Designing a minibinder for a bacterial four-helix bundle

A phenylalanine sits in the middle of this site, on a helical face lined with other aromatic rings and flanked by charged side chains. The target is a four-helix bundle protein from a Gemmatimonadota bacterium, possibly one domain of it, and the binder is a 70-residue minibinder with two helices.

Target: MPSYERFAAWKRSYELVLALYDATDEFPKNELYGLTSQTRRAGFSVVANIAEGSAKRGGREFARYLDIALGSLTEIEVALRLARDRGYVTNERWAELERLRNHAGVLTWRLYRAIRDGRRDQ

Starting binder: MDDDSFKEEQKKLIKHLKRSLEDWEAEIDVLEEKLKSGGISDEEREAAERDIERLKKVIPRIKRFIKKMQ

Structure prediction before any mutation:
Amino acid sequence: MPSYERFAAWKRSYELVLALYDATDEFPKNELYGLTSQTRRAGFSVVANIAEGSAKRGGREFARYLDIALGSLTEIEVALRLARDRGYVTNERWAELERLRNHAGVLTWRLYRAIRDGRRDQ
Amino acid sequence: MDDDSFKEEQKKLIKHLKRSLEDWEAEIDVLEEKLKSGGISDEEREAAERDIERLKKVIPRIKRFIKKMQ
């Protein structure tokens, strides 16, 4: 498994979650236990599953963690769409956040495929 | 090799997660008070119970993550 791919997915997940904290800091206070909480939890899930999955010895386990991270990335996509539709972020800010999410998602998916297909250590 | 700028991103995330721990613990308290109320529907009760369960599972995980990164 290429160490660049692990590092790239990991780094982009950190950049994404930090951007999500910046964005959700601007959400209305009445979302603190709603959309803000949900978005921040999903962001943590991406980072945590990539990091913890990469520490597993077997590719099968790593793939399971990466699959969870991909699901959390989809949860973030939905949350960002809601934030745009509710006017919490501008269309321009939404597009920037979605670009970061998609970049992390592409790298995480490529890593998932590499592990699942067995082209690396198993 | 790790990037030094990446270490700064890790420190920022740890600070945010510590704040979120306080917020998520307070969220559980709010949800538990809702469950004591007689004025919520069965659907609202079930949603609150699910949210509490999800939060109680994530909080220990976040604490372990913060500990490993410090």
């Amino acid at each position: 498994m290429p160490s660049y791919e692990r590092f790239a997915a990991w780094k982009r997940s950190y950049e994404l979650v930090l951007a999500l904290y910046d964005a959700t800091d601007e959400f209305p206070k009445n979302e603190l236990y709603g959309l803000t909480s949900q978005t921040r939890r999903a962001g943590f899930s991406v980072v945590a599953n990539i990091a913890e999955g990469s520490a597993k010895r077997g590719g099968r386990e790593f793939a399971r963690y990466l699959d969870i991270a991909l699901g959390s990335l989809t949860e973030i996509e939905v949350a960002l769409r809601l934030a745009r539709d509710r006017g919490y972020v501008t269309n321009e800010r939404w597009a920037e956040l979605e670009r970061l999410r998609n970049h992390a998602g592409v790298l995480t998916w490529r890593l998932y495929r590499a592990i699942r297909d067995g082209r690396r250590d198993q | 090799m790790d990037d030094d700028s990446f270490k700064e991103e890790q420190k920022k995330l740890i600070k945010h997660l510590k704040r979120s721990l306080e917020d998520w613990e307070a969220e559980i308290d709010v949800l538990e008070e809702k469950l004591k109320s007689g004025g919520i529907s069965d659907e609202e009760r079930e949603a609150a119970e699910r949210d509490i369960e999800r939060l109680k599972k994530v909080i220990p995980r976040i604490k372990r993550f913060i500990k490993k990164m410090q």

That central phenylalanine is the target's F44. Every structure and binding outcome here is a computer prediction, not a measurement. All changes are made in the binder, and each candidate is built from and compared with the running best, initially the starting design.

1. What follows from D3S, near the binder's N-terminus, and R61G, in helix 2? Result: Predicted affinity is about unchanged, and neither change is kept. Position 3 has no lasting contact either way. Glycine gives up the arginine's hydrogen bond to target N49, its salt bridge with E52 and most of its packing on F44, so these appear dispensable in this setting.

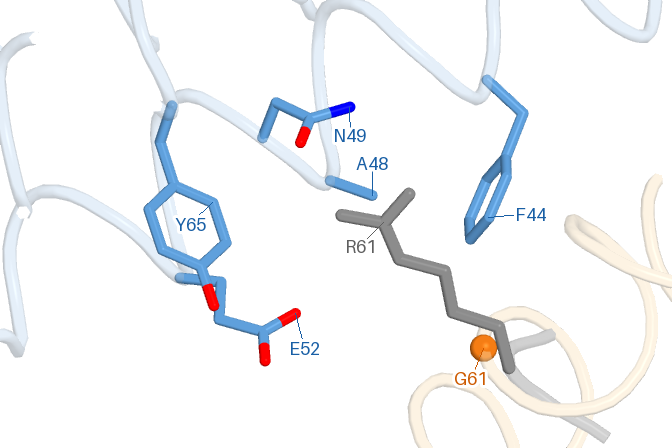
R61G near target F44, N49 and E52, with the old side chain gray, the new one orange and target residues blue. In every panel, a dashed line is a polar contact in that particular model; the text goes by what most predictions agree on, which may be fewer bonds.

2. How do L31K in helix 1 and R45K in helix 2 fare? Result: Predicted affinity increases, making this the running best. Neither original residue holds a steady contact, but the longer, polar K31 donates a hydrogen bond to the backbone of target Y33, in a loop. Binder K45 stays out of contact. The new bond is a plausible cause, though the changes are not tested separately.

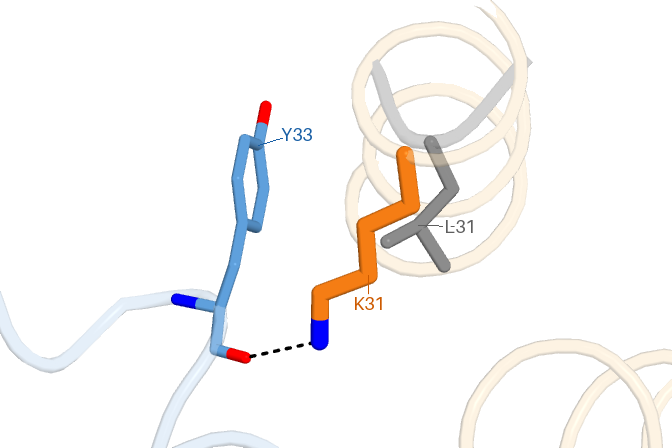
L31K beside target Y33.

3. What if V30G, L55H and I62M are combined? Result: The candidate scores far below the running best. Binder H55 gains a hydrogen bond to target S37, and M62 packs against F44 as isoleucine did. Glycine, however, loses the valine's contact with target Y33 and may loosen helix 1, while binder R61 slips off F44.

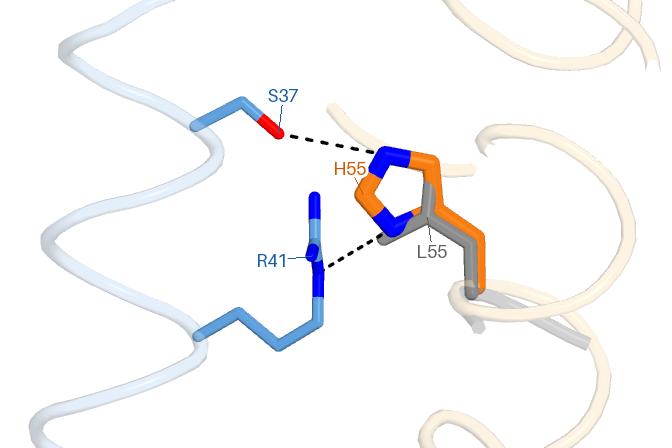
L55H with target S37 and R41.

4. Does the interface accommodate E27D, K31F and R54F? Result: The combination is computed to be highly unfavorable, with no reliable binding arrangement. Aspartate may be too short to reproduce binder E27's hydrogen bond to target S37, and a phenylalanine side chain cannot donate K31's bond to the Y33 backbone. R54F removes a positive charge near target R41, but its own effect is hidden.

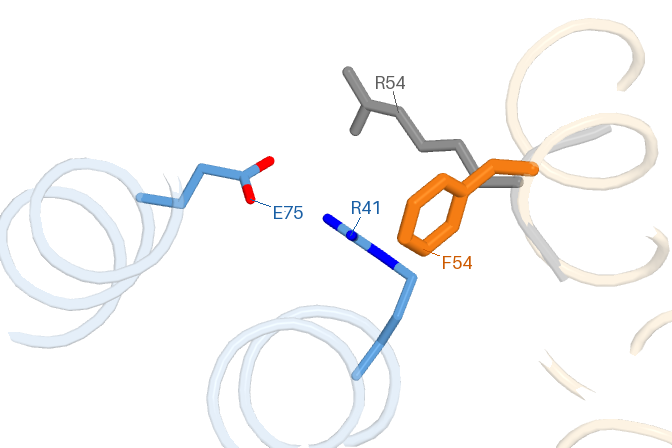
R54F near target R41 and E75, with the variant overlaid on the earlier pose.

5. What about R54N and M69Y, both in helix 2? Result: The pair is expected to enhance affinity and joins the running best. Binder R54 lay against target R41, positive beside positive; neutral asparagine only grazes it and probably relieves that repulsion. Binder Y69 takes over the methionine's packing on target W10. Binder M1 also gains contact with target F7, and L55 with R41. Either change could be responsible.

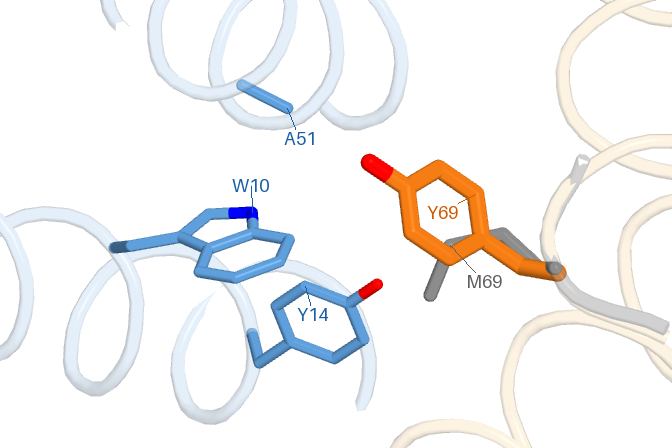
M69Y among target W10, Y14 and A51.

6. Where do E27P, V58I and R61M lead? Result: Predicted affinity decreases sharply. The binder shifts, and positions 58 and 61 leave target F44 for the region of E15 and L18. Binder W24 loses its bond to target S37, and positions 27, 30 and 31 all release Y33. Proline lacks a backbone NH and may distort helix 1, in addition to removing the glutamate's hydrogen bond.

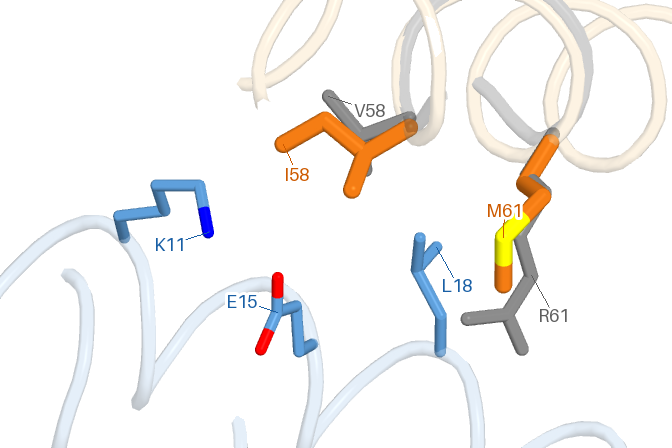
R61M and V58I near target K11, E15 and L18, with the old binder overlaid on the new pose.

7. What is the effect of E9L, Q10I and R61G? Result: This candidate scores below the running best. Binder L9 still packs on target L18, shedding both the glutamate's salt bridge with K11 and its like-charge approach to E15. Binder I10 hardly reaches target Y14, where glutamine packed, and G61 again forfeits the arginine's bonds. Since R61G was tolerated earlier, the weakened Y14 contact is a reasonable suspect.

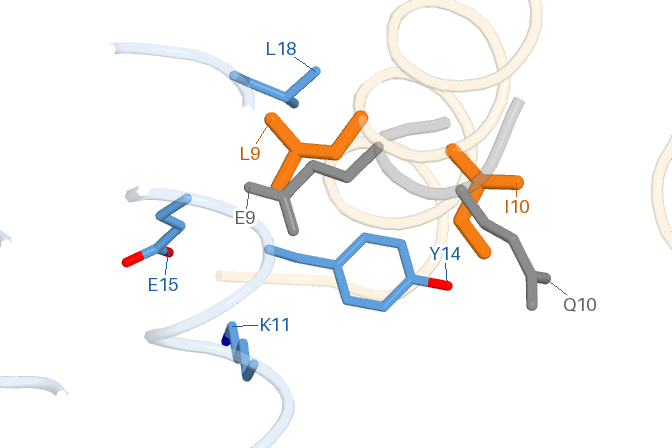
E9L and Q10I with target K11, Y14, E15 and L18.

8. How does the binder respond to F6I and W24Y in helix 1? Result: The pair is expected to reduce affinity. Binder F6 lay among target F7, W10, K11 and Y14, while W24 bonded to S37 and packed on R40 and R41. With both side chains smaller, the binder docks elsewhere: I6 meets target E77, W94 and E98, and Y24 meets R64 and D67.

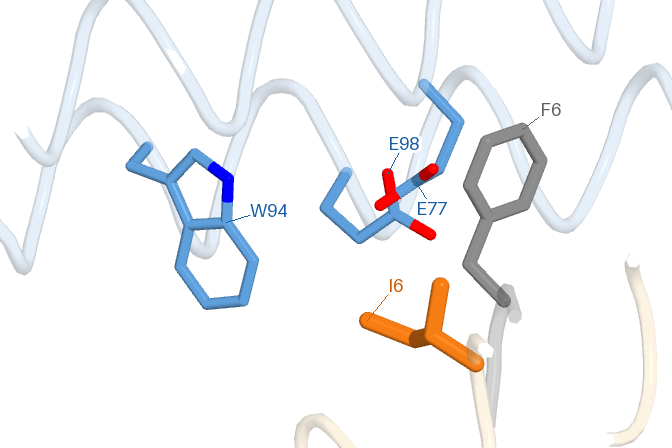
F6I near target E77, W94 and E98, with the old binder overlaid on the new pose.

9. What happens when E9H and E27R replace two acidic residues? Result: Predicted affinity falls steeply, and the binder cannot be placed with confidence. Histidine cannot be counted on to replace the salt bridge with target K11. Arginine removes the glutamate that bonded to target S37 and brings positive charge toward R40 and R41, which may repel it.

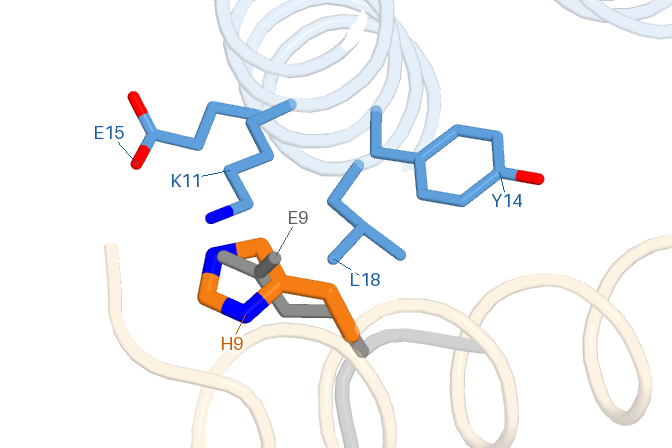
E9H among target K11, Y14, E15 and L18.

10. What comes of pairing L17Q with L55F, one in each helix? Result: The candidate scores well below the running best and has no dependable pose. Binder L17 packed on target F44, a greasy surface likely ill suited to glutamine's polar amide. Phenylalanine may also be too bulky where binder L55 rested against target R41.

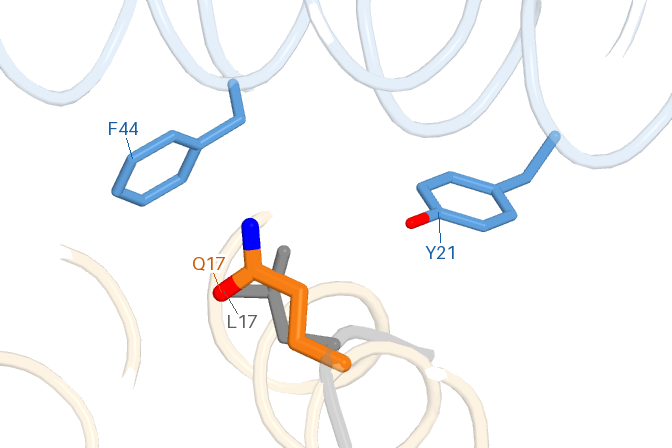
L17Q near target Y21 and F44, with the variant overlaid on the earlier pose.

11. How do the aromatic changes L13F and D23Y perform? Result: They are computed to be strongly unfavorable. Binder L13 fitted among target Y14, V17 and V47; F13 keeps both valines but trades Y14 for F44 as the binder shifts. Position 23 goes from a marginal contact to no steady one, and binder M1 and L55 lose their packing. The larger ring at 13 may force the movement.

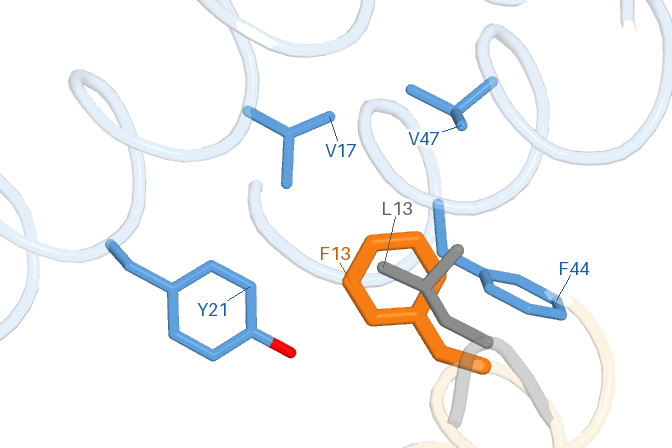
L13F with target V17, F44 and V47, with the old binder overlaid on the new pose.

12. What do L13E, L17F and E27K do along helix 1? Result: Predicted affinity decreases greatly, and no trustworthy complex emerges. Glutamate would bury a charge against target V17 and V47, phenylalanine could crowd F44, and lysine reverses the charge beside S37. Any of these might suffice.

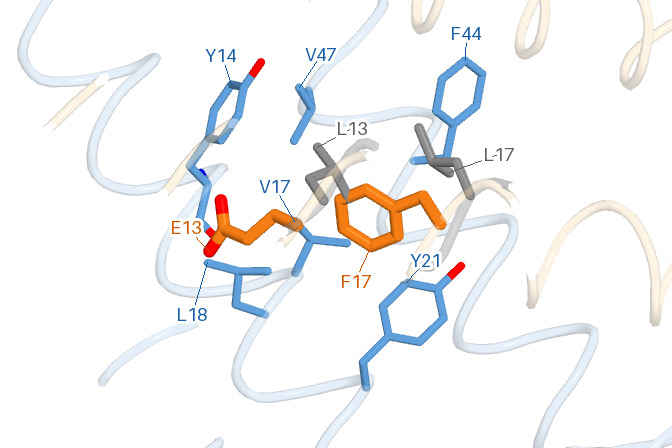
L13E and L17F near target Y14, V17, F44 and V47, with the variant overlaid on the earlier pose.

13. What about E27L alongside R61K? Result: The pair scores far below the running best, leaving the binder's placement uncertain. Lysine preserves the charge facing target E52, whereas leucine cannot hydrogen-bond to S37. Given that position 61 once tolerated even glycine, losing binder E27 is the likelier cause.

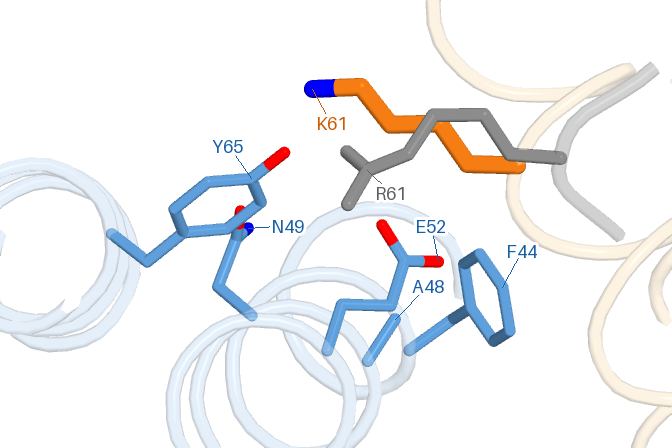
R61K near target F44, N49 and E52, with the variant overlaid on the earlier pose.

14. How does the design take F6M, L55W and I62W? Result: A large drop in affinity is predicted, without a credible pose. Methionine replaces the ring that packed around target W10. The tryptophans add considerable bulk where binder L55 met target R41 and I62 met F44, possibly disturbing both the interface and the binder's own helix packing.

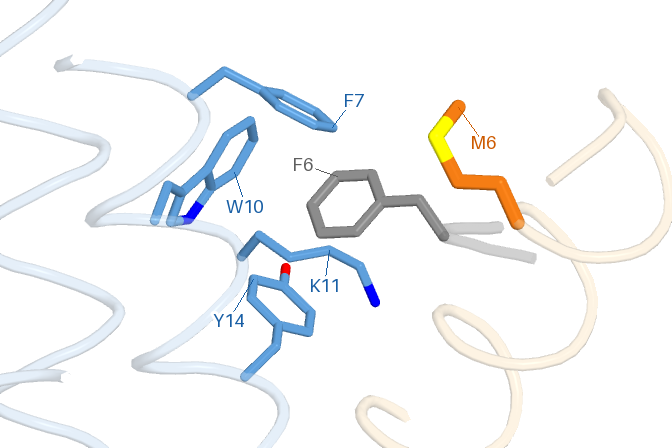
F6M near target F7, W10, K11 and Y14, with the variant overlaid on the earlier pose.

15. What follows from M1V at the N-terminus and H16F in helix 1? Result: These changes are computed to be unfavorable. Binder V1 still touches target F7, F16 still packs on Y21, and binder D23 even gains a salt bridge with target R40. The contacts do not account for the decline.

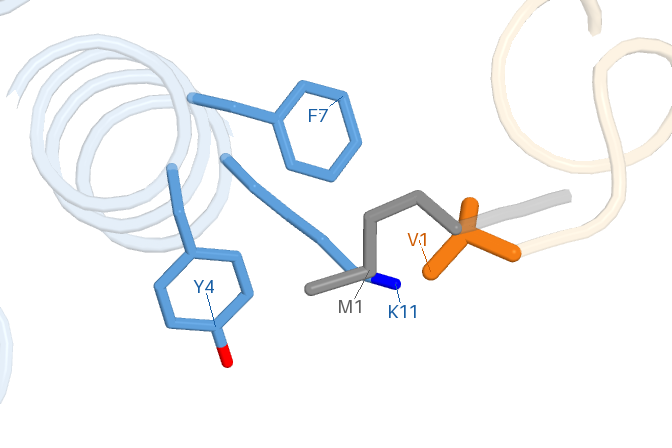
M1V with target Y4, F7 and K11.

16. Where does the combination of F6M, R61E and F65K land? Result: It is expected to reduce affinity substantially. Binder M6 leaves the target's aromatic patch for E5. Binder E61 loses the arginine's bonds and may be repelled by target E52. Binder K65 still touches target F44 but lacks the phenylalanine's packing on V47 and A48, nonpolar surfaces that probably suit a charge poorly.

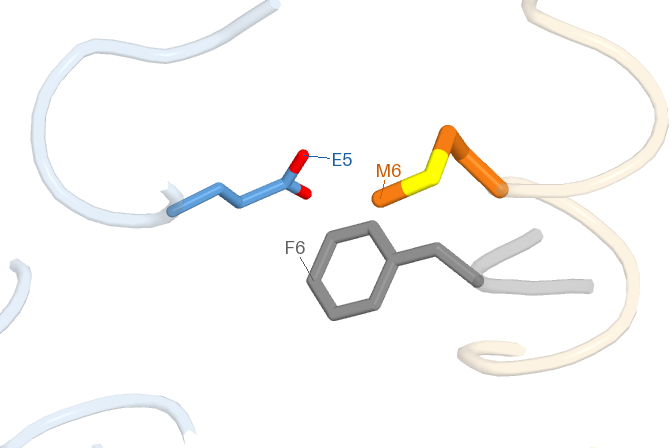
F6M beside target E5, with the old binder overlaid on the new pose.

17. What if F6I, E9L and W24Y are made together? Result: Predicted affinity increases, and all three enter the running best. Binder I6 keeps target F7, W10 and K11, while L9 packs across Y14, E15 and L18 without the glutamate's like-charge conflict. Binder Y24 gives up the tryptophan's hydrogen bond but packs on target S37 and R41. That arginine also gains a salt bridge from binder E27 and a hydrogen bond from N54. This candidate differs from candidate 8 only by E9L, so the leucine makes the difference in this background, although it did not lift candidate 7.

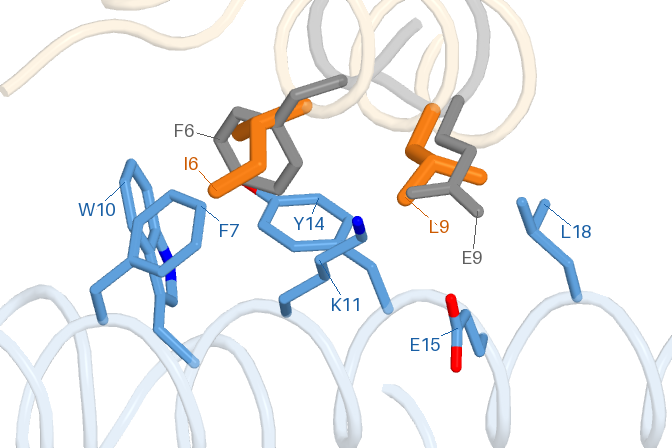
F6I and E9L with target F7, W10, K11, Y14, E15 and L18.

18. How do the conservative changes S5T and N54Q compare? Result: The candidate scores about level with the running best and is not adopted. Position 5 only brushes target K11 either way. Binder Q54 retains the hydrogen bond to target R41 while losing the asparagine's packing, suggesting that either neutral amide can serve.

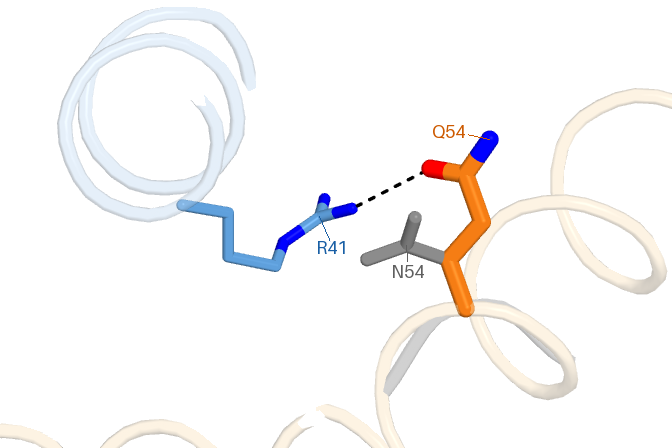
N54Q beside target R41.

19. What is the outcome of I6S, L17R and D51Y? Result: Predicted affinity decreases markedly, with no convincing docked structure. Serine offers little surface to target F7 and W10, arginine puts a charge where leucine packed on F44, and tyrosine cannot form binder D51's salt bridge with target R41. Their individual costs cannot be separated.

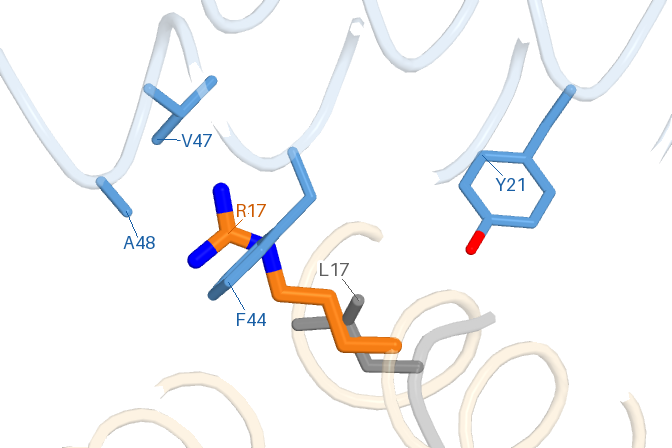
L17R near target Y21, F44, V47 and A48, with the variant overlaid on the earlier pose.

The overall best is candidate 17, carrying F6I, E9L, W24Y, L31K, R45K, R54N and M69Y. Its predicted affinity is far above that of the starting binder, and its interface is modelled with confidence.

Final binder: MDDDSIKELQKKLIKHLKRSLEDYEAEIDVKEEKLKSGGISDEEKEAAERDIENLKKVIPRIKRFIKKYQ

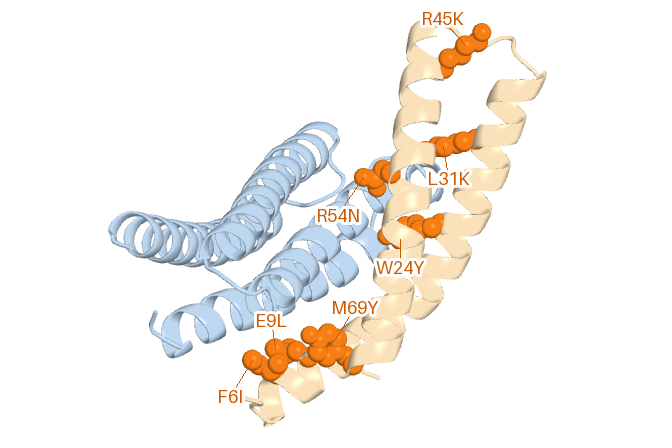
The final complex, with the target pale blue, the binder pale orange and side chains that differ from the start as orange spheres.

The predictions favor a closely fitted nonpolar center: binder L17, V58, I62 and F65 around target F44, with L13 against Y14, V17 and V47. Toward the target's first helix, they favor binder I6 on F7 and W10 together with L9 across Y14 and L18, while Q10 hydrogen-bonds to Y14, and H16 and S20 meet Y21.

At the other end, the predictions favor acidic and neutral polar partners for target R41: binder E27, D51 and an amide at 54, with Y24 and L55 packing alongside. Binder E27 also bonds to target S37, and V30 and K31 hold the Y33 loop. Binder R61 pairs with target E52 but appears less essential.

The predictions disfavor replacing binder E27, adding polar or charged groups at 13, 17 or 65, adding bulk at 13, 17, 55 or 62, and placing glycine at 30. These warnings all come from combined changes, so they point to likely risks rather than isolated effects.